Designing a minibinder for a helix-turn-helix domain protein

The target is a helix-turn-helix domain protein from Pseudomonadota, possibly one domain of a longer chain. Its site spans helices, strands and loops.

Target sequence: MHHDAIDVAERAILSYLEQRPASADTAEGIHHHWIAWEGLPEHIGITEGALARLRDAGKVEAVHLGHRTIWRLSRQAKGSATTMTDDQ

Starting binder, 90 residues: SPETMIIQHVFDLPSGRKVIGILTAPEGATEEELEEAPVEFQYRDRDGRERVVRVRLRRLSPEVRALILEALDNEEGDDRLRAYLDENLQ

Co-folded model of the target and the binder:
């Protein structure tokens, strides 16, 4: 059950960023605004775990906004997609 | 130019109205730089007209600025911002 909720959060975060690649938010904002929990147990630790896994996979990154941590699509993930079309 | 970040929230207000809140800031902004960040609220007013309120955080009272920023931090802050918007947007 805990594993299932983290998997759901990971997919929701990636789906949100696929549609809105410039979006960024705190873990709280992602928890409340990017993920539809649809009957799953919800607590912030699930979202934080999903973000940590996505960061470790190179798909999202954490940056600063004042003293807050903001999560966004990794530049490496964006750059990789862009460079596919450079060569013939 | 520096990469910009967009934080967007859709607020379902207690009255049933919806407001889209958007904070735009450069990546890695310091606390001082954050005060120059524009915040935007997009909504439909009571007459049905689409409205956009756009202002830099430094132009807001310290209390209103704190409401906007605390909404990023926890559910209680988010609730307080929703109540404020419901009471103060036309």
């Amino acid at each position: 059950m805990h594993h299932d909720a983290i998997d759901v959060a990971e997919r929701a975060i990636l789906s949100y960023l696929e549609q809105r690649p410039a979006s960024a938010d705190t873990a709280e904002g992602i928890h409340h605004h990017w993920i539809a929990w649809e009957g799953l147990p919800e607590h912030i630790g699930i979202t934080e775990g999903a973000l940590a896994r996505l960061r470790d996979a190179g798909k999202v990154e954490a940056v600063h906004l004042g003293h807050r941590t903001i999560w966004r699509l990794s530049r490496q993930a964006k750059g990789s997609a862009t460079t596919m079309t450079d060569d013939q | 130019s520096p990469e910009t970040m967009i934080i967007q929230h859709v607020f379902d207000l207690p009255s049933g109205r919806k407001v889209i809140g958007i904070l735009t800031a450069p990546e890695g902004a310091t606390e001082e730089e954050l005060e120059e960040a524009p915040v935007e609220f997009q909504y439909r007013d009571r007459d049905g007209r689409e409205r956009v309120v756009r202002v830099r955080l430094r132009r807001l009272s310290p209390e209103v600025r704190a409401l906007i920023l605390e909404a990023l931090d926890n559910e209680e802050g988010d609730d307080r911002l929703r109540a404020y918007l419901d009471e103060n947007l036309q």

The site includes the target's nonpolar V63, L65 and I70, basic R68, R72, R75 and K78, and polar D25 and H33. All structures and binding changes here are computed predictions, not measurements. Every substitution is in the binder, and each candidate is built from and compared with the baseline, the best design so far.

1. Were the binder to carry A29H and L34Y, how would it fare against the baseline? Result: Likely worse. In the baseline, loop residue A29 makes a backbone hydrogen bond with target G66, and L34 in the first helix rests on target L65. The larger rings may fit poorly here, but the candidate has no reliable pose to confirm this. Neither is kept.

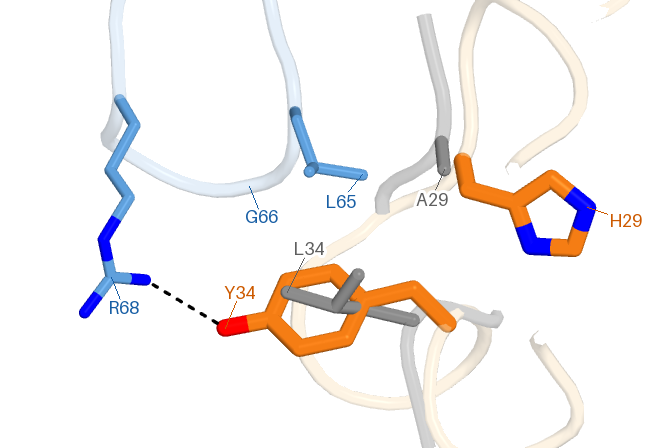
A29H and L34Y near target L65, G66 and R68, with old side chains gray, new ones orange and target residues blue. Here and below, any dashes link polar atoms that lie close in one sampled model; the text follows the consensus of the predictions, so the two can differ.

2. Are H9D and R82E deleterious to binding? Result: Yes, severely, as predicted. H9, on the binder's first strand, hydrogen-bonds to target D25 and H33, while R82 in its third helix only grazes H33. The new pose is uncertain, but an aspartate could lose those bonds and repel D25. The baseline stands.

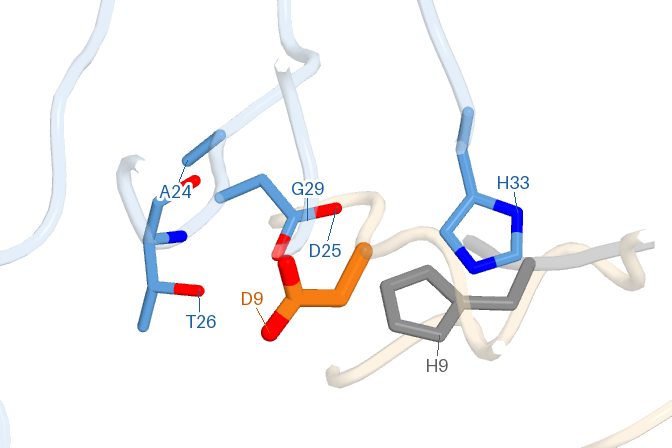
H9D, overlaid on the earlier pose, near target D25 and H33.

3. Do G21Q and V53T rate as positive, negative or null for affinity? Result: Strongly positive, the prediction says. These positions, on the second and fourth strands, make no steady target contact before or after. Elsewhere, binder D78 gains a hydrogen bond to target H33. Replacing glycine may steady a strand, though the contacts do not show which substitution matters. Both enter the baseline.

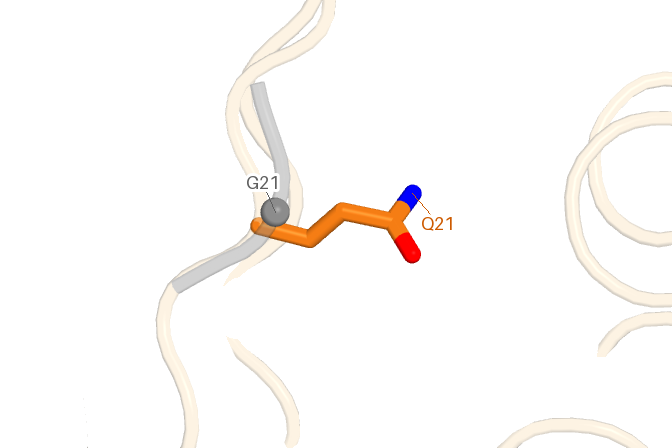
G21Q, with no target residue close enough to draw.

4. Consider E31M and D73N. Do they raise, lower or preserve binding? Result: They sharply lower predicted binding. E31 in the first helix hydrogen-bonds to target H67, and D73 in the second forms a salt bridge with target R68. The candidate cannot be placed confidently, perhaps because methionine lacks the polar tip and asparagine the charge. Both are dropped.

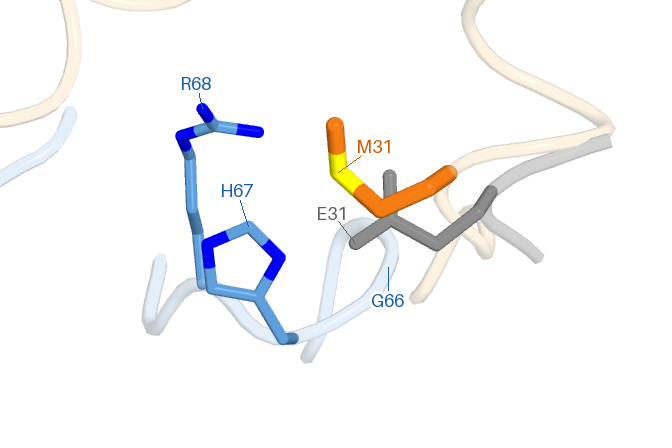
E31M, overlaid on the earlier pose, near target G66, H67 and R68.

5. How would a binder carrying H9Y and R82Q fare against the baseline? Result: Likely far worse. Binder R82 only brushes target H32 and H33, whereas binder H9 bonds to target D25 and H33. Tyrosine keeps a ring but probably cannot reproduce histidine's hydrogen-bond geometry. No dependable pose emerges, and the baseline stays.

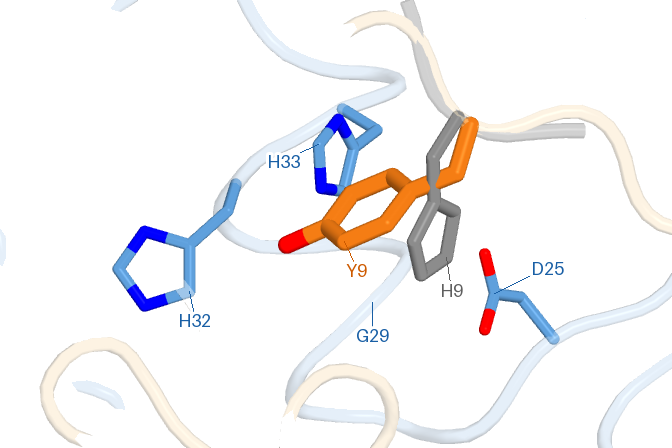
H9Y, overlaid on the earlier pose, near target D25, H32 and H33.

6. Are E27M and D73K deleterious to binding? Result: Yes, a large loss is predicted. The binder's loop residue E27 forms salt bridges with target R72 and R75, as its D73 does with target R68. The new arrangement is unresolved, but removing one charge and reversing the other plausibly suits these arginines badly. Neither is retained.

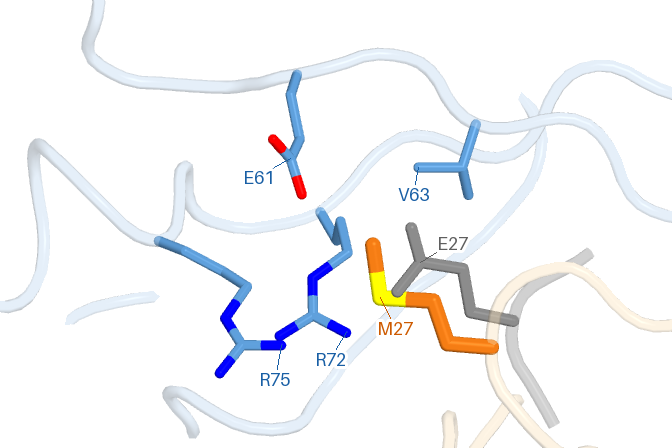
E27M near target E61, V63, R72 and R75.

7. Are E3F and I7V positive, negative or null for affinity? Result: Predicted to be strongly negative. Loop residue E3 pairs with target R72, R75 and K78, while phenylalanine finds no lasting contact. On the first strand, valine still lies against target D25 as isoleucine does, so the lost salt bridges are the likelier cause. The pair is discarded.

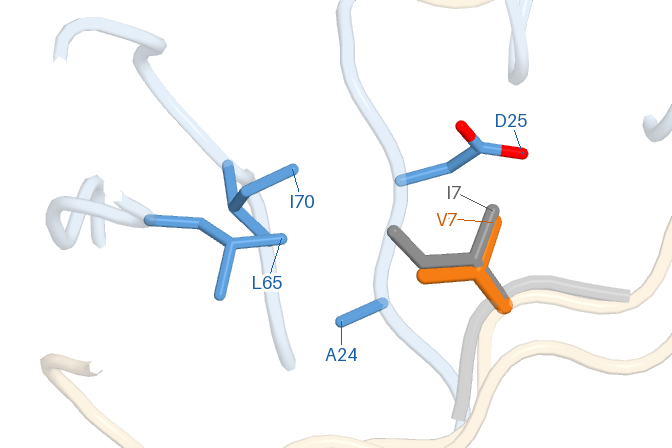
I7V near target A24, D25, L65 and I70.

8. Consider N74Y and D78N. Do they raise, lower or preserve binding? Result: They roughly preserve modelled binding. Loop position 74 skims target E28 with either side chain, and N78 in the third helix keeps the hydrogen bond to target H33, which apparently needs no negative charge. Binder V10 gains a backbone bond to H33, while binder L69 loses one to target R68. The baseline is unchanged.

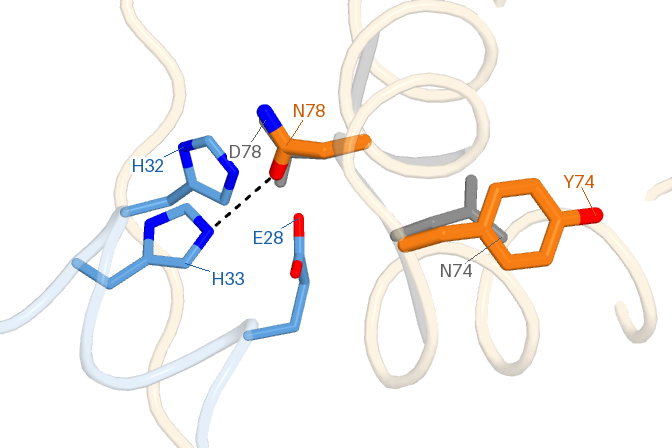
N74Y and D78N near target E28, H32 and H33.

9. Were the binder to carry P26K and R59G, how would it fare? Result: Likely better than the baseline. Position 26, on the second strand, only grazes target L65 either way, and loop position 59 has no steady target contact. Binder V10 gains a backbone bond to target H33, and binder M5 leaves L65. Candidate 8 gains that same bond without improving, so the contacts offer no clear explanation. Both substitutions are carried forward.

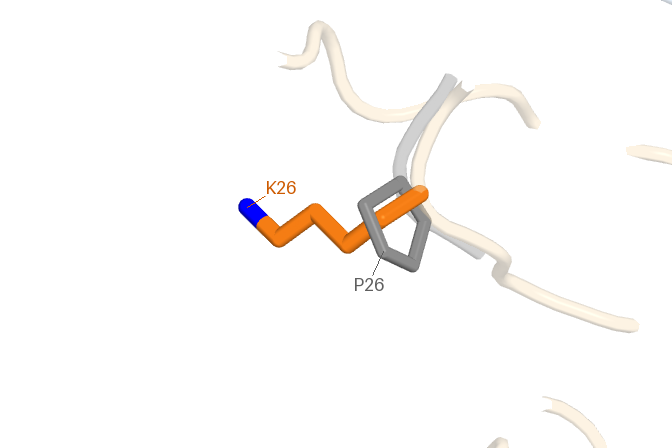
P26K, with no target residue near enough to show.

10. Are H9Y and L72W deleterious to binding? Result: Yes, the computed loss is large. Besides the bonds from binder H9 to target D25 and H33, the baseline has L72, in the second helix, lying against target R68 and bonding through its backbone to target T26. Tryptophan may crowd this spot, but the pose is unreliable, and H9Y, shared with candidate 5, could suffice. Neither is kept.

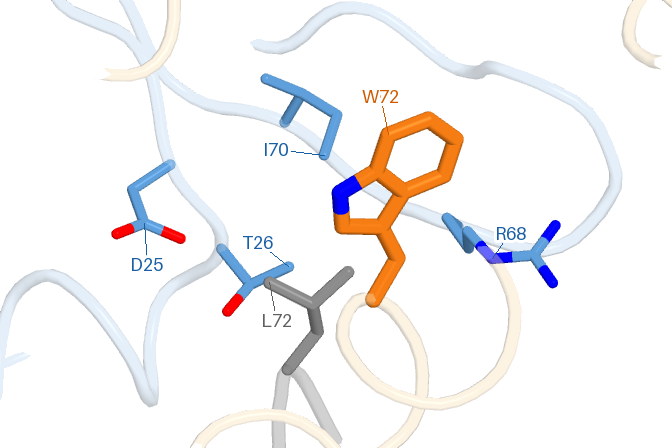
L72W near target D25, T26, R68 and I70.

11. Do E3H and E27K rate as positive, negative or null for affinity? Result: Strongly negative, by prediction. Binder E3 pairs with target R72, R75 and K78, and binder E27 with R72. The new histidine makes no steady contact, the lysine rests on target V63, and binder I6 loses its hold on target A22. This basic patch appears to want acidic partners. The baseline holds.

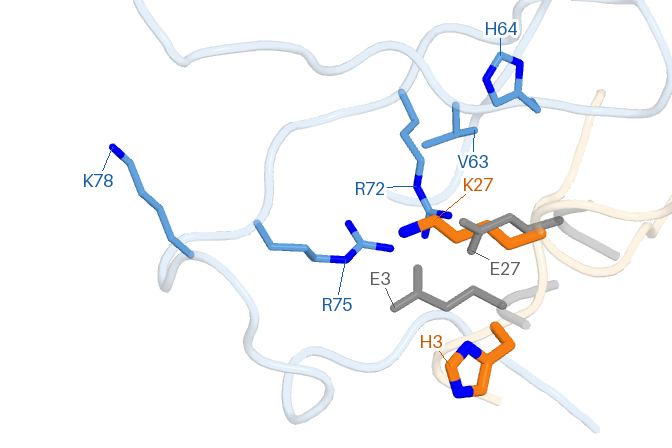
E3H and E27K near target V63, R72, R75 and K78.

12. Consider E31Y and L72Y. Do they raise, lower or preserve binding? Result: They greatly lower expected binding. Binder E31 sits against target G66 and H67, hydrogen-bonds to H67 and forms a salt bridge with target R68; tyrosine merely brushes G66 and H67. Binder Y72 keeps the backbone bond to target T26 but loses leucine's packing against R68. Either loss could matter, and both substitutions are dropped.

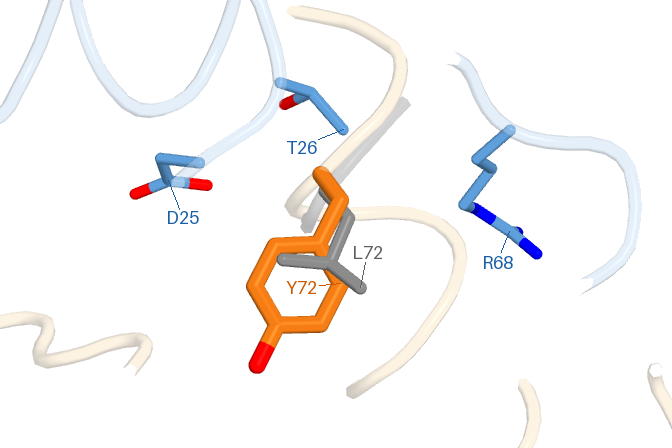
L72Y near target D25, T26 and R68.

13. How would a binder carrying I6D and E75P compare with the baseline? Result: Likely far worse. On the first strand, D6 keeps the backbone bonds to target A22 and A24 but loses isoleucine's packing against A22. In the third helix, P75 still touches target H32 but loses the backbone bond to target E28, perhaps because proline has no amide hydrogen. Binder E3 also loses its salt bridges. The baseline remains.

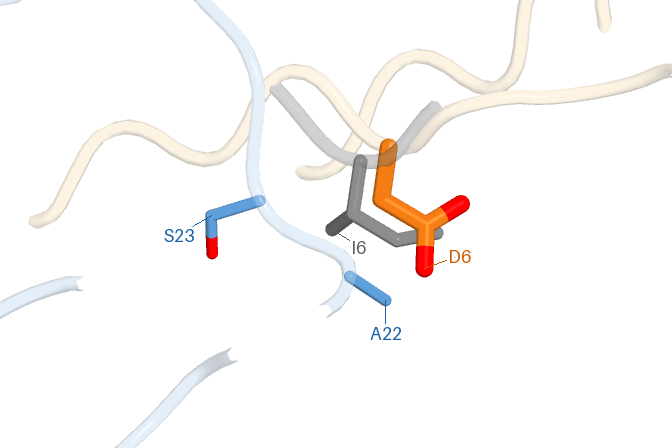
I6D near target A22 and S23.

14. Are I6M and L34E deleterious to binding? Result: Yes, predicted binding falls steeply. Binder M6 keeps the backbone bond to target A24 but loses both bonding and packing with target A22. Binder E34 still meets target L65 and gains a salt bridge with target R68, while binder E31 loses its own, suggesting that the acids compete. Hydrogen bonds from E31 to target H67's backbone and from binder V10 to target H33 also vanish. Neither substitution is adopted.

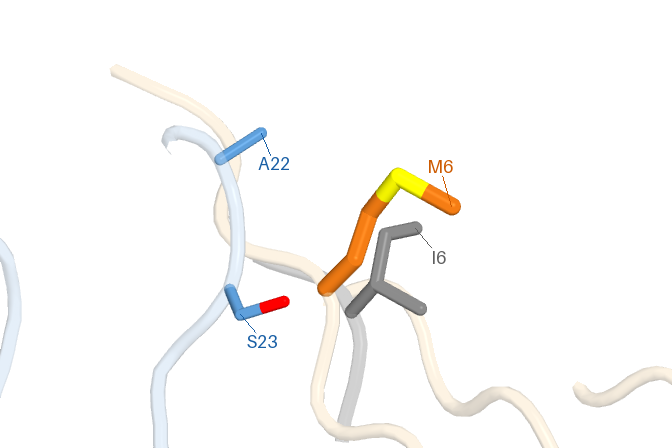
I6M near target A22 and S23.

15. Are M5R and N74L positive, negative or null for affinity? Result: Expected to be strongly negative. M5 on the first strand nestles against target A24, V63 and I70, whereas binder N74 hardly reaches target E28. A charge in that nonpolar patch is the likelier problem, though there is no trustworthy pose to check. The baseline stands.

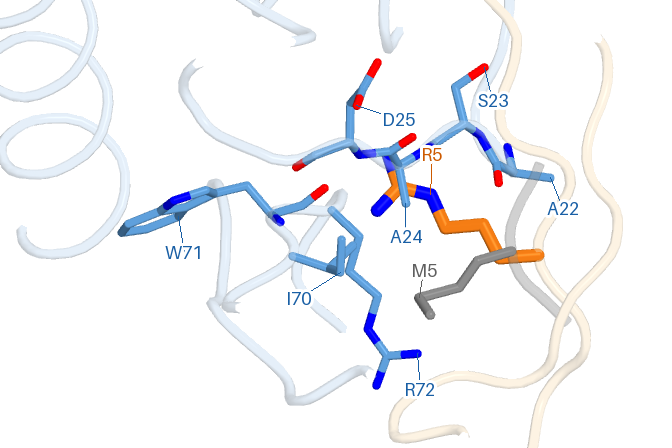
M5R, overlaid on the earlier pose, near target A24, I70 and R72.

16. Consider Q8G and H9F. Do they raise, lower or preserve binding? Result: They greatly lower predicted binding. Position 8 on the first strand makes only glancing contacts either way. Binder F9 lies against target D25 and I70 but cannot supply histidine's hydrogen bonds to target D25 and H33. Backbone bonds from binder V10 to H33 and binder E75 to target E28 disappear too. The missing bonds probably matter, and glycine may loosen the strand. Neither is kept.

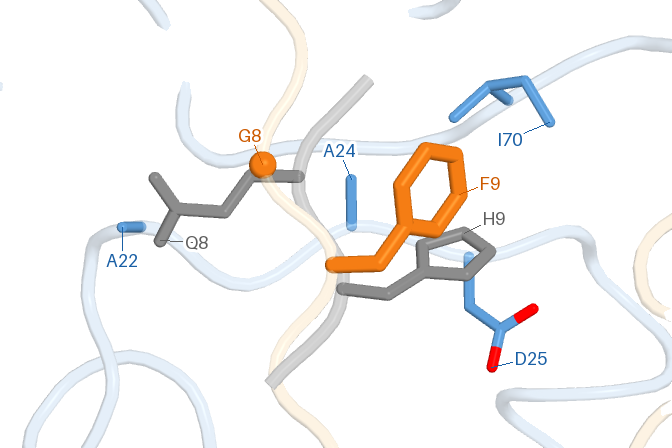
Q8G and H9F near target A22, A24, D25 and I70, with the old binder overlaid on the new pose.

The best design is candidate 9, which carries G21Q, P26K, V53T and R59G and is predicted to bind far better than the start.

Final sequence: SPETMIIQHVFDLPSGRKVIQILTAKEGATEEELEEAPVEFQYRDRDGRERVTRVRLRGLSPEVRALILEALDNEEGDDRLRAYLDENLQ

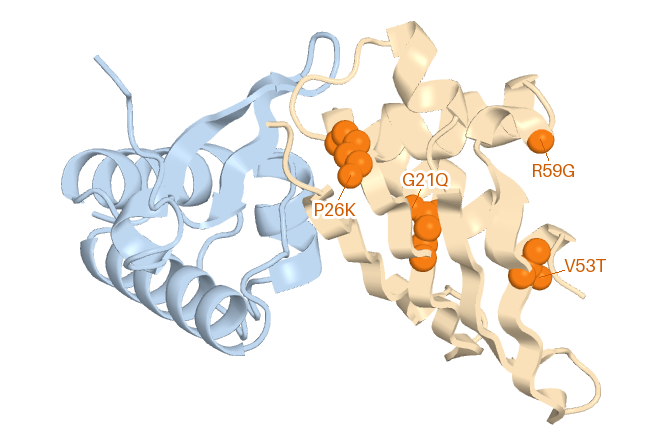
The final complex, with the target pale blue, the binder pale orange and side chains that differ from the start as orange spheres.

The predictions favor a binder with acids facing the target's basic residues: E3 and E27 toward the patch of R72, R75 and K78, and E31 and D73 toward R68, with E31 also bonding to target H67. They favor histidine at binder position 9, linking target D25 and H33. They also favor nonaromatic, nonpolar side chains for packing: binder M5 on target A24, V63 and I70, I6 on target A22, L34 on target L65 and L72 on target R68. Backbone hydrogen bonds from binder I6, G28 and A29 help align the chains.

Because the substitutions come in pairs, individual effects remain inferences. Still, the predictions argue against removing or reversing those acidic charges, replacing H9, or putting charges or bulky rings at the packing positions. The favored changes leave these residues intact and fall at positions with little or no direct target contact.